Fitting a nanobody to a polyketide synthase

The starting design is a nanobody that sits against a helical, acidic face of its target, a polyketide synthase sequence that may represent a single domain.

Target sequence: MTTDAPTIESWLMGRVVAYGKVDAGTFDAATPLADLGLDSVYALTLCGDIEDEFDLDVDPTIVWDHPTIGELAEGISERLAAA

Starting nanobody: QVQLVESGGGLVQAGGSLRLSCAASGLSSDLRFMAWFRRAPGKEREFVAAIRVSKGTTYYADSVKGRFTISRDHAKNTVSLQMNSLRPEDTAVYYCAAIFRTYDSSSDYELIYAYWGQGTRVTVSA

The two are predicted to dock like this:
């Protein structure tokens, strides 16, 4: 997988909108995930979506270790490079 | 209709063990994870453990690694949490959760991603 962090970031923003807690254009990559209605249960949902999209097993704790969409996109990019 | 029923909670002394069980019904092939969360008095609900349904991969919060084990009976969609070396800080209501795949082509944006049981209380005395 050669997907870079900006591309992953855009995809993540789309997933957040799809989860139905916020509308497109009301947040950005620097908005804390906690402010987007994503609690610990949504970390599992997102983890499953990441696995489906990128063929990458991630520990749900990635969401807590990377508390913004931008940071999470970088974390995913790093894990893809290491796979 | 998805229903989750926890059992196995109770009072136990520090250092002891308990095994929680969660029986699920009404599940579909879109099930991705079974998980345990807990809520201690005065705190937010926190992740404890999860198991990925398709691959069996398990995940744990750092506070419980090495002490708790999640397992799943694949034939019955039942998940268990073996809790060893219990500490007073493990005192909480423990919730079973079932997390499903959602599809973008569904226009039901109030779709529930996760279903929760009513919880089972675990009290660990000093």
């Amino acid at each position: 997988m050669t997907t870079d962090a900006p591309t992953i970031e855009s995809w993540l923003m789309g997933r957040v909108v799809a989860y139905g807690k916020v509308d497109a254009g009301t947040f950005d990559a620097a908005t804390p995930l906690a402010d987007l209605g994503l609690d610990s249960v949504y970390a599992l949902t997102l983890c499953g979506d990441i696995e489906d999209e990128f063929d990458l097993d991630v520990d749900p704790t990635i969401v807590w270790d990377h508390p913004t969409i931008g940071e999470l996109a970088e974390g995913i990019s790093e894990r893809l490079a290491a796979a | 209709q998805v229903q989750l029923v926890e059992s196995g909670g109770g009072l136990v002394q520090a250092g002891g063990s308990l095994r929680l069980s969660c029986a699920a019904s009404g599940l579909s092939s879109d099930l991705r994870f079974m998980a345990w969360f807990r809520r201690a008095p005065g705190k937010e609900r926190e992740f404890v453990a999860a198991i990925r349904v398709s691959k069996g991969t398990t995940y744990y919060a750092d506070s419980v690694k090495g002490r708790f084990t999640i397992s799943r009976d694949h034939a019955k969609n039942t998940v268990s949490l073996q809790m060893n070396s219990l500490r007073p800080e493990d005192t909480a209501v423990y919730y079973c959760a079932a997390i499903f795949r959602t599809y973008d082509s569904s226009s039901d944006y109030e779709l529930i991603y996760a279903y929760w049981g009513q919880g089972t209380r675990v009290t660990v005395s000093a």

All structures and outcomes here are predictions, with no measured affinity behind them. Numbering is sequential along each chain, not an antibody scheme, and substitutions are always in the nanobody.

Nanobody F33, F37, A50 and I99 gather around target L44, while W116 rests on target V41. Nearby, nanobody R32, R52, K55 and R101 form salt bridges with an acidic strip comprising target D49, E51, D52 and D57. Each mutant is built on the best design so far and compared with it, and its substitutions are kept only if it ranks better.

Q: K55 pairs with target D57, and R101 with target D52. What does K55R/R101Y do?

A: It ranks worse, and no reliable pose emerges. Losing a positive charge beside the acidic strip may contribute, but the substitutions cannot be separated.

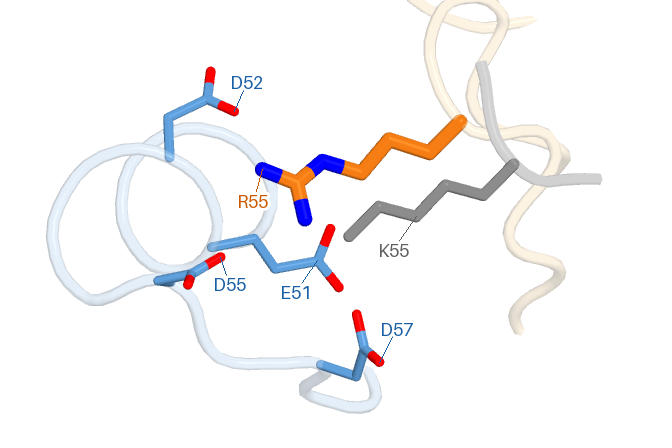
K55R near target E51, D52, D55 and D57, with the old side chain gray, the new one orange and target residues blue. These views use one predicted model apiece and draw its polar contacts as dashes; the text goes by what most predictions agree on, which may be fewer bonds.

Q: A35 grazes target L44, and R52 pairs with target E51. How does A35L/R52K fare?

A: Predicted affinity is lower. L35 adds little contact, and although K52 reaches target E51 and D52, the pose shifts and nanobody R32 loses its salt bridges. Preserving charge is apparently not enough.

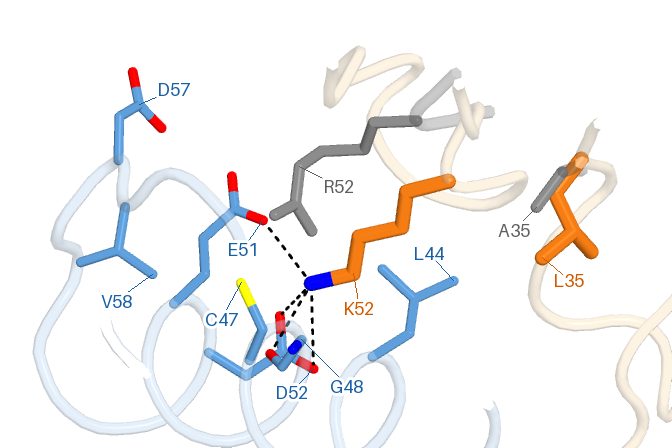
R52K and A35L near target L44, G48, E51 and D52.

Q: Y109 brushes target A18, and Y113 rests on target T45. What follows from Y109L/Y113D?

A: The ranking is about level. In a shifted pose, L109 fits against target A18 and G20 while D113 has no lasting partner, so a gain may offset a loss.

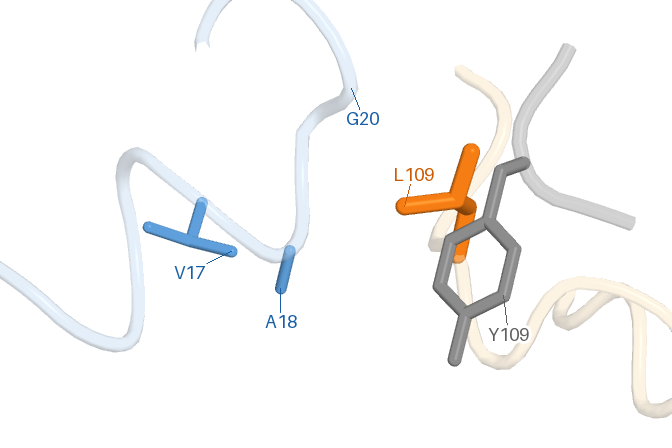
Y109L beside target V17, A18 and G20.

Q: F33 covers target L44 and C47, and Y59 lies against target D59 and P60. What about F33K/Y59F?

A: It comes out far behind in the prediction, without a dependable pose. A charge in the hydrophobic centre is a plausible cause, though the tyrosine hydroxyl is lost too.

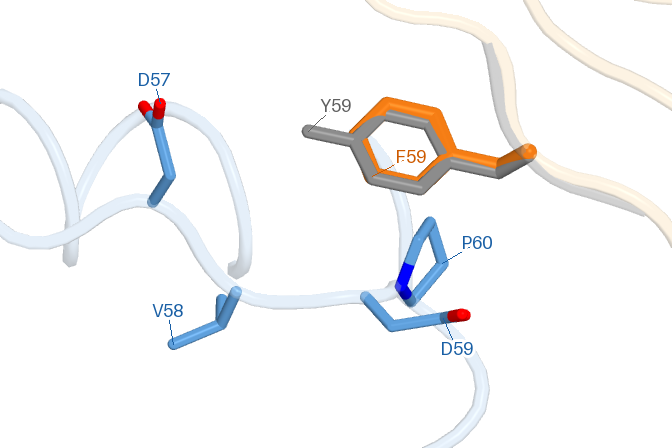
Y59F, overlaid on the earlier pose, near target D57, V58, D59 and P60.

Q: A50 touches target L44, and Y113 target T45. How does A50S/Y113P compare?

A: The modelled interface deteriorates. P113 still meets target T45, but S50 leaves target L44 and only skims P60. A polar serine may suit this greasy spot poorly.

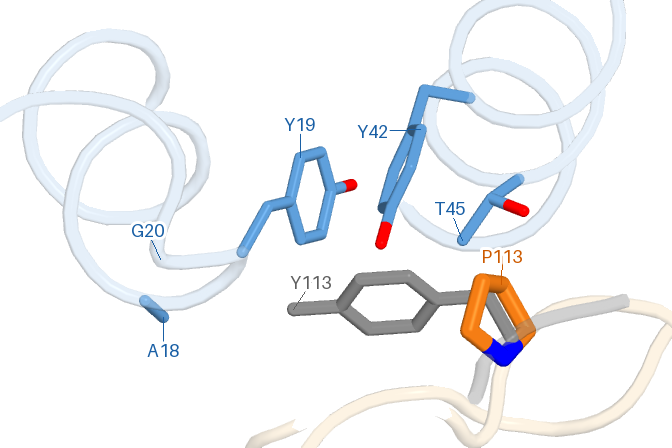
Y113P near target Y19, Y42 and T45.

Q: R32 pairs with target D49 and D52, R101 also with D52, and Y59 contacts target D59 and P60. What is the effect of R32F/Y59L/R101N?

A: The predicted effect is negative. The pose moves, with F32 on target T45 and G48, L59 on target P60, and N101 hardly engaged. The new packing probably cannot repay removing two positive charges.

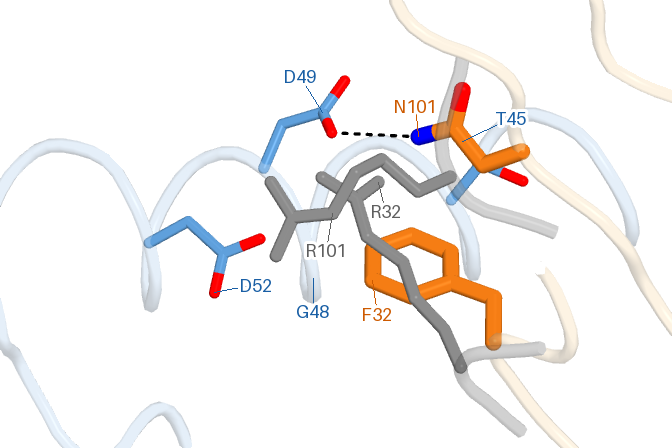
R32F and R101N near target T45, G48, D49 and D52.

Q: What happens when F33A/R52T replaces the ring on target L44 and C47 and the arginine paired with target E51?

A: The mutant ranks far worse and cannot be placed with confidence. Shortening both side chains likely strips away central packing and a salt bridge together.

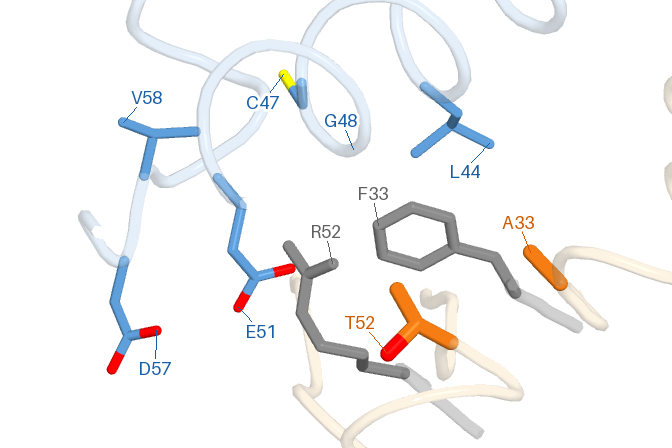
R52T and F33A near target L44, C47 and E51.

Q: Y109 and A114 only brush target A18 and V41, respectively. Where does Y109L/A114T land?

A: Predicted affinity is essentially unchanged. L109 again meets target A18 and G20, and T114 stays marginal. The pose shifts, trading contacts in a way that seems to balance.

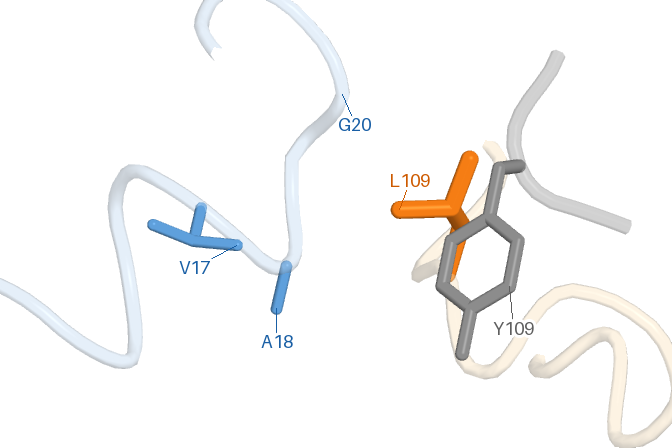
Y109L with target V17, A18 and G20.

Q: R32 bridges target D49 and D52, and F33 sits on target L44 and C47. What comes of R32Q/F33Y?

A: It ranks about the same. As the pose shifts, Q32 disengages, while Y33 stays on target L44 and hydrogen-bonds to its backbone. The R32 salt bridges therefore look dispensable.

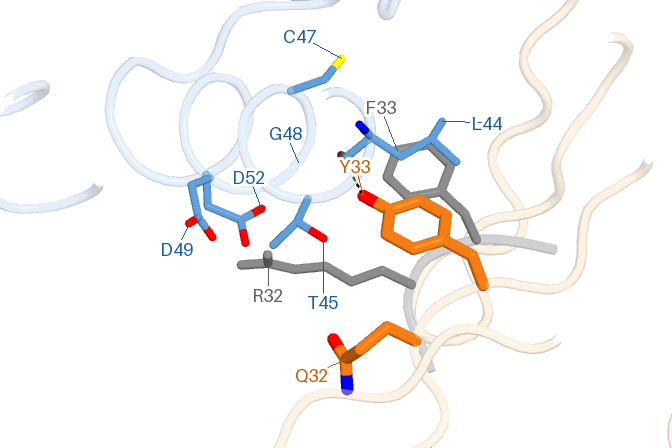
F33Y and R32Q near target L44, G48, D49 and D52.

Q: R32 and R52 pair with the acidic strip, and Y109 grazes target A18. How does R32G/R52L/Y109E do?

A: It comes out behind in the prediction. In a shifted pose, G32 has no stable contact, L52 touches target G48, and E109 meets target G20 close to D23. Fewer salt bridges and repulsion between acids are likely costs.

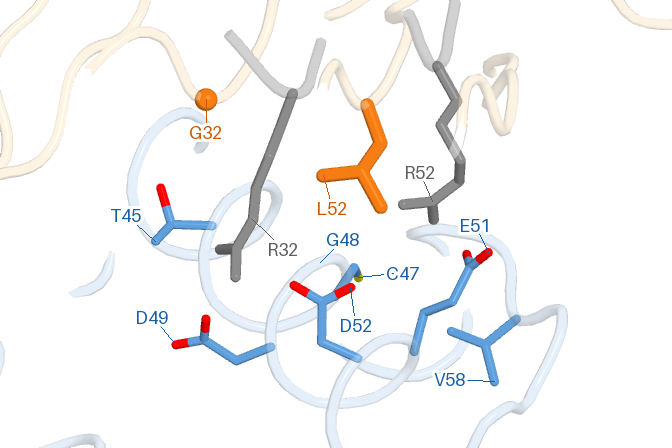
R52L and R32G near target G48, D49, E51 and D52.

Q: R32 contacts target G48, D49 and D52, whereas D108 has no lasting partner. What does R32T/D108R bring?

A: Predicted affinity is higher, making this the best design so far. Neither new residue holds the target, but the pose shifts: nanobody F33 gains target T45, F47 gains target P60, and R52 hydrogen-bonds to the target G48 backbone. Other contacts lapse, yet the reseating may help overall. Neither substitution can be credited alone.

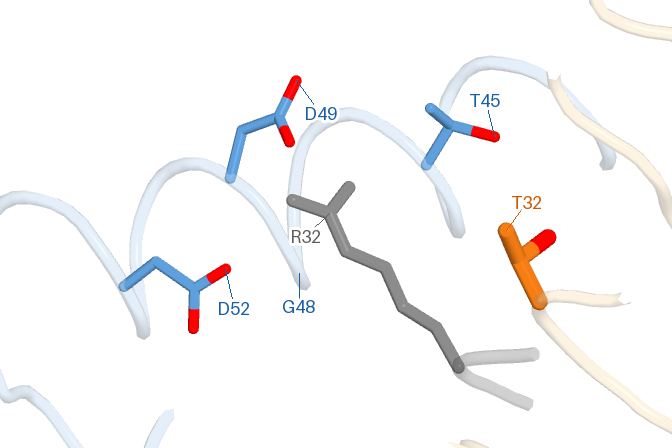
R32T near target T45, G48, D49 and D52.

Q: Y59 now touches target C47, D59 and P60 and hydrogen-bonds to E51. E110 holds target R15 and A18 but lies near target D49. What about Y59K/E110D?

A: The modelled interface improves, and both substitutions are carried forward. K59 forms salt bridges with target E51 and D57, hydrogen-bonds to the V58 backbone and leans on L44. D110 keeps its salt bridge and backbone bond without crowding target D49. Better charge matching at either site could explain the gain.

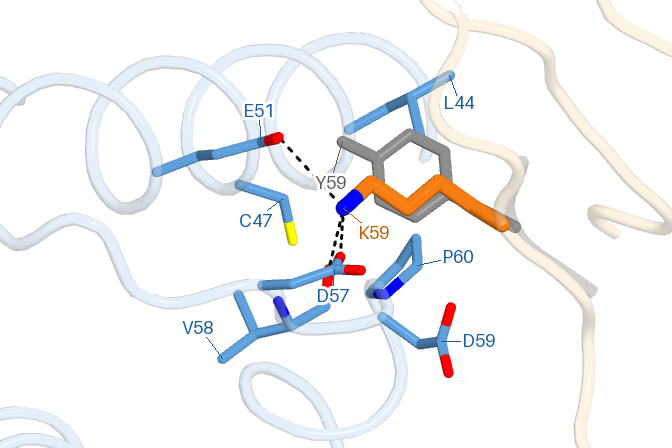
Y59K among target L44, E51, D57 and V58.

Q: K55 now pairs with target D52, and I99 rests on target V41. How does K55H/I99T fare?

A: Predicted affinity is much lower. H55 scarcely reaches target D52, while T99 still touches target V41. Histidine, mostly neutral, probably replaces lysine poorly, and threonine offers less hydrophobic surface.

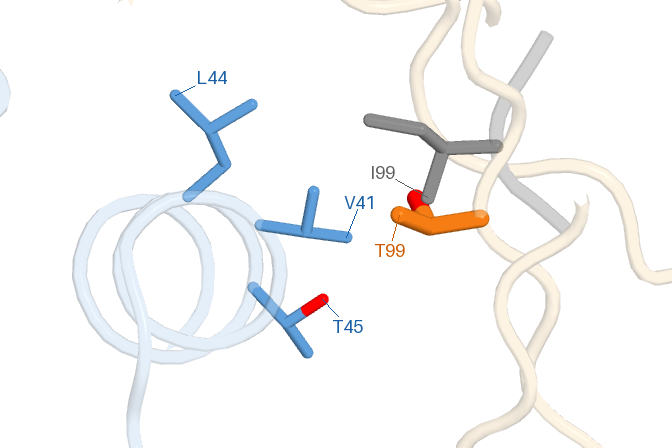
I99T near target V41, L44 and T45.

Q: T32 and S106 lack stable contacts, while Y109 touches target A18 and G20 and hydrogen-bonds to D23. What results from T32Y/S106Y/Y109L?

A: It comes out ahead in the prediction, and all three are kept. Y32 settles on target T45, L109 retains target A18 and G20, and Y106 stays unengaged. The added packing at position 32 may help, though no mutant isolates it.

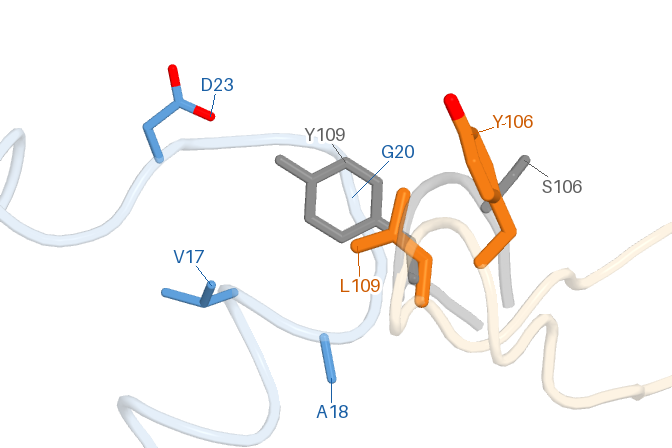
Y109L and S106Y with target A18, G20 and D23.

Q: Y32 lies on target T45, and M34 makes no lasting target contact. What does Y32R/M34L do?

A: It ranks far worse. Neither new residue engages the target, nanobody T57 loses target E51, and K59 leaves target L44. The effect may be indirect, since the local contacts hardly explain its size.

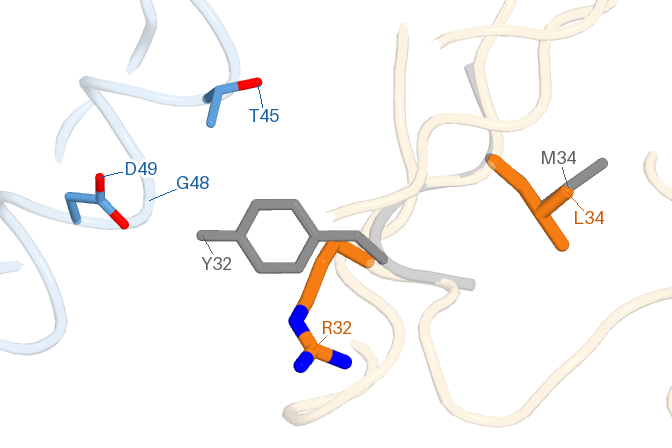
Y32R and M34L with target T45, G48 and D49.

Q: Y32 touches target T45, K59 bridges target E51 and D57, and R101 pairs with target D49 near R15. How does Y32R/K59Y/R101V compare?

A: The predicted effect is strongly negative. R32 takes over target D49 and V101 meets target T45, but Y59 offers packing and a hydrogen bond to target E51 in place of salt bridges. That trade is a likely cost.

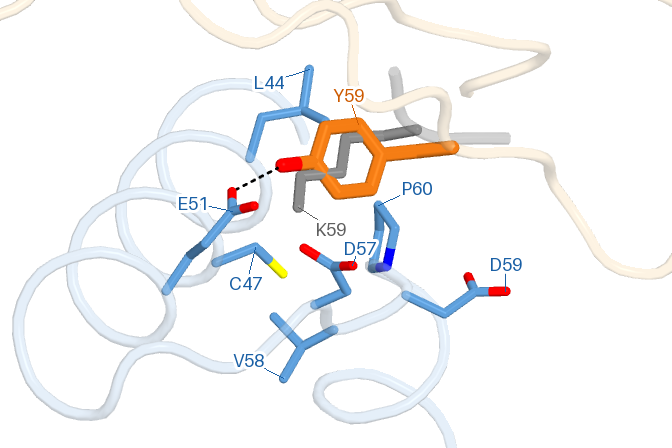
K59Y near target E51, D57, V58, D59 and P60.

Q: With Y32 on target T45, K55 on target D52 and K59 on target E51 and D57, what happens in Y32R/K55R/K59Y?

A: This mutant falls far behind in the prediction. R55 preserves its salt bridge, R32 finds no partner, and Y59 misses target D57. Retaining R101 brings no rescue, which casts suspicion on the shared Y32R/K59Y.

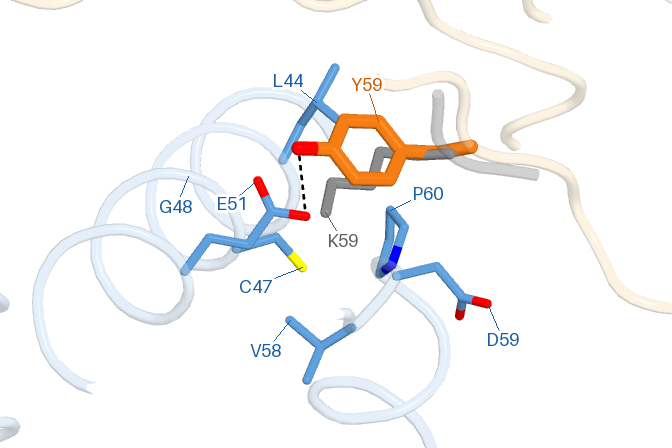
K59Y beside target L44, E51, V58, D59 and P60.

Q: A35 has no stable contact, and K55 pairs with target D52. Where does A35Y/K55R rank?

A: It ranks much worse. Y35 reaches target L44 and R55 keeps target D52, but nanobody F37 loses target S40 and T57 loses target E51. The bulky ring may wedge its neighbours away.

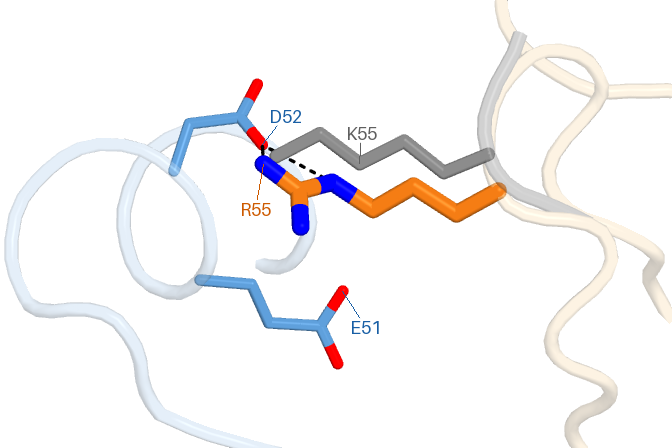
K55R near target E51 and D52.

Q: Y32 and F33 rest on target T45 and L44, while R52 holds target E51, D52 and the G48 backbone. What follows from Y32W/F33Y/R52Y?

A: The modelled interface deteriorates sharply. W32 covers target T45 and G48, Y33 adds backbone hydrogen bonds, and Y52 touches target E51 and hydrogen-bonds to D52. These neutral contacts probably cannot replace the arginine's salt bridges.

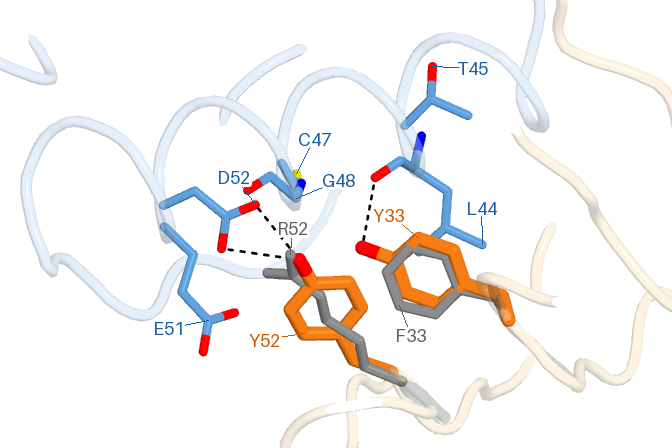
R52Y and F33Y near target L44, G48, E51 and D52.

The best design overall carries R32Y/Y59K/S106Y/D108R/Y109L/E110D. It ranks far better than the start, and its interface is predicted with confidence.

Final nanobody: QVQLVESGGGLVQAGGSLRLSCAASGLSSDLYFMAWFRRAPGKEREFVAAIRVSKGTTKYADSVKGRFTISRDHAKNTVSLQMNSLRPEDTAVYYCAAIFRTYDSYSRLDLIYAYWGQGTRVTVSA

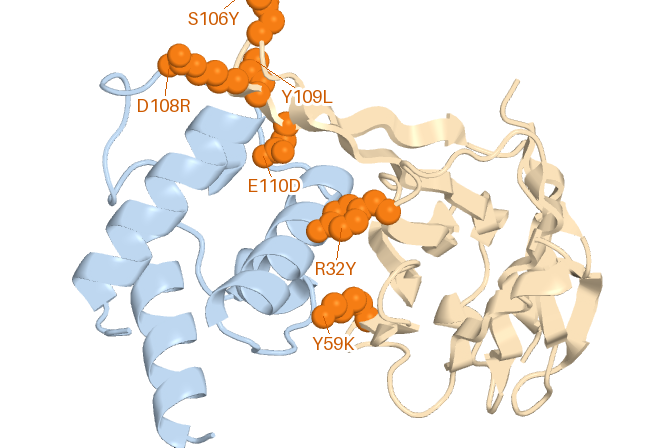
The final complex, with the target pale blue, the nanobody pale orange and side chains that differ from the start as orange spheres.

Against this target, the predictions favor a hydrophobic centre bordered by positive charge. Nanobody F33, F47 and a small A50 surround target L44, while I99, A114 and W116 cover target V41, and Y32 and I112 meet target T45. The acidic strip is best matched by long basic side chains: R52 for target E51 and D52, K55 for D52, K59 for E51 and D57, and R101 for D49. At the edge, nanobody L109 fits against target A18 and G20, and the short acid D110 pairs with target R15.

The predictions disfavor mutants that remove the charge at nanobody positions 52, 55, 59 or 101, lose the ring at 33, enlarge 35, put polar residues at 50 or 99, or return arginine to 32. Because every substitution comes with others, these single-position preferences remain inferences.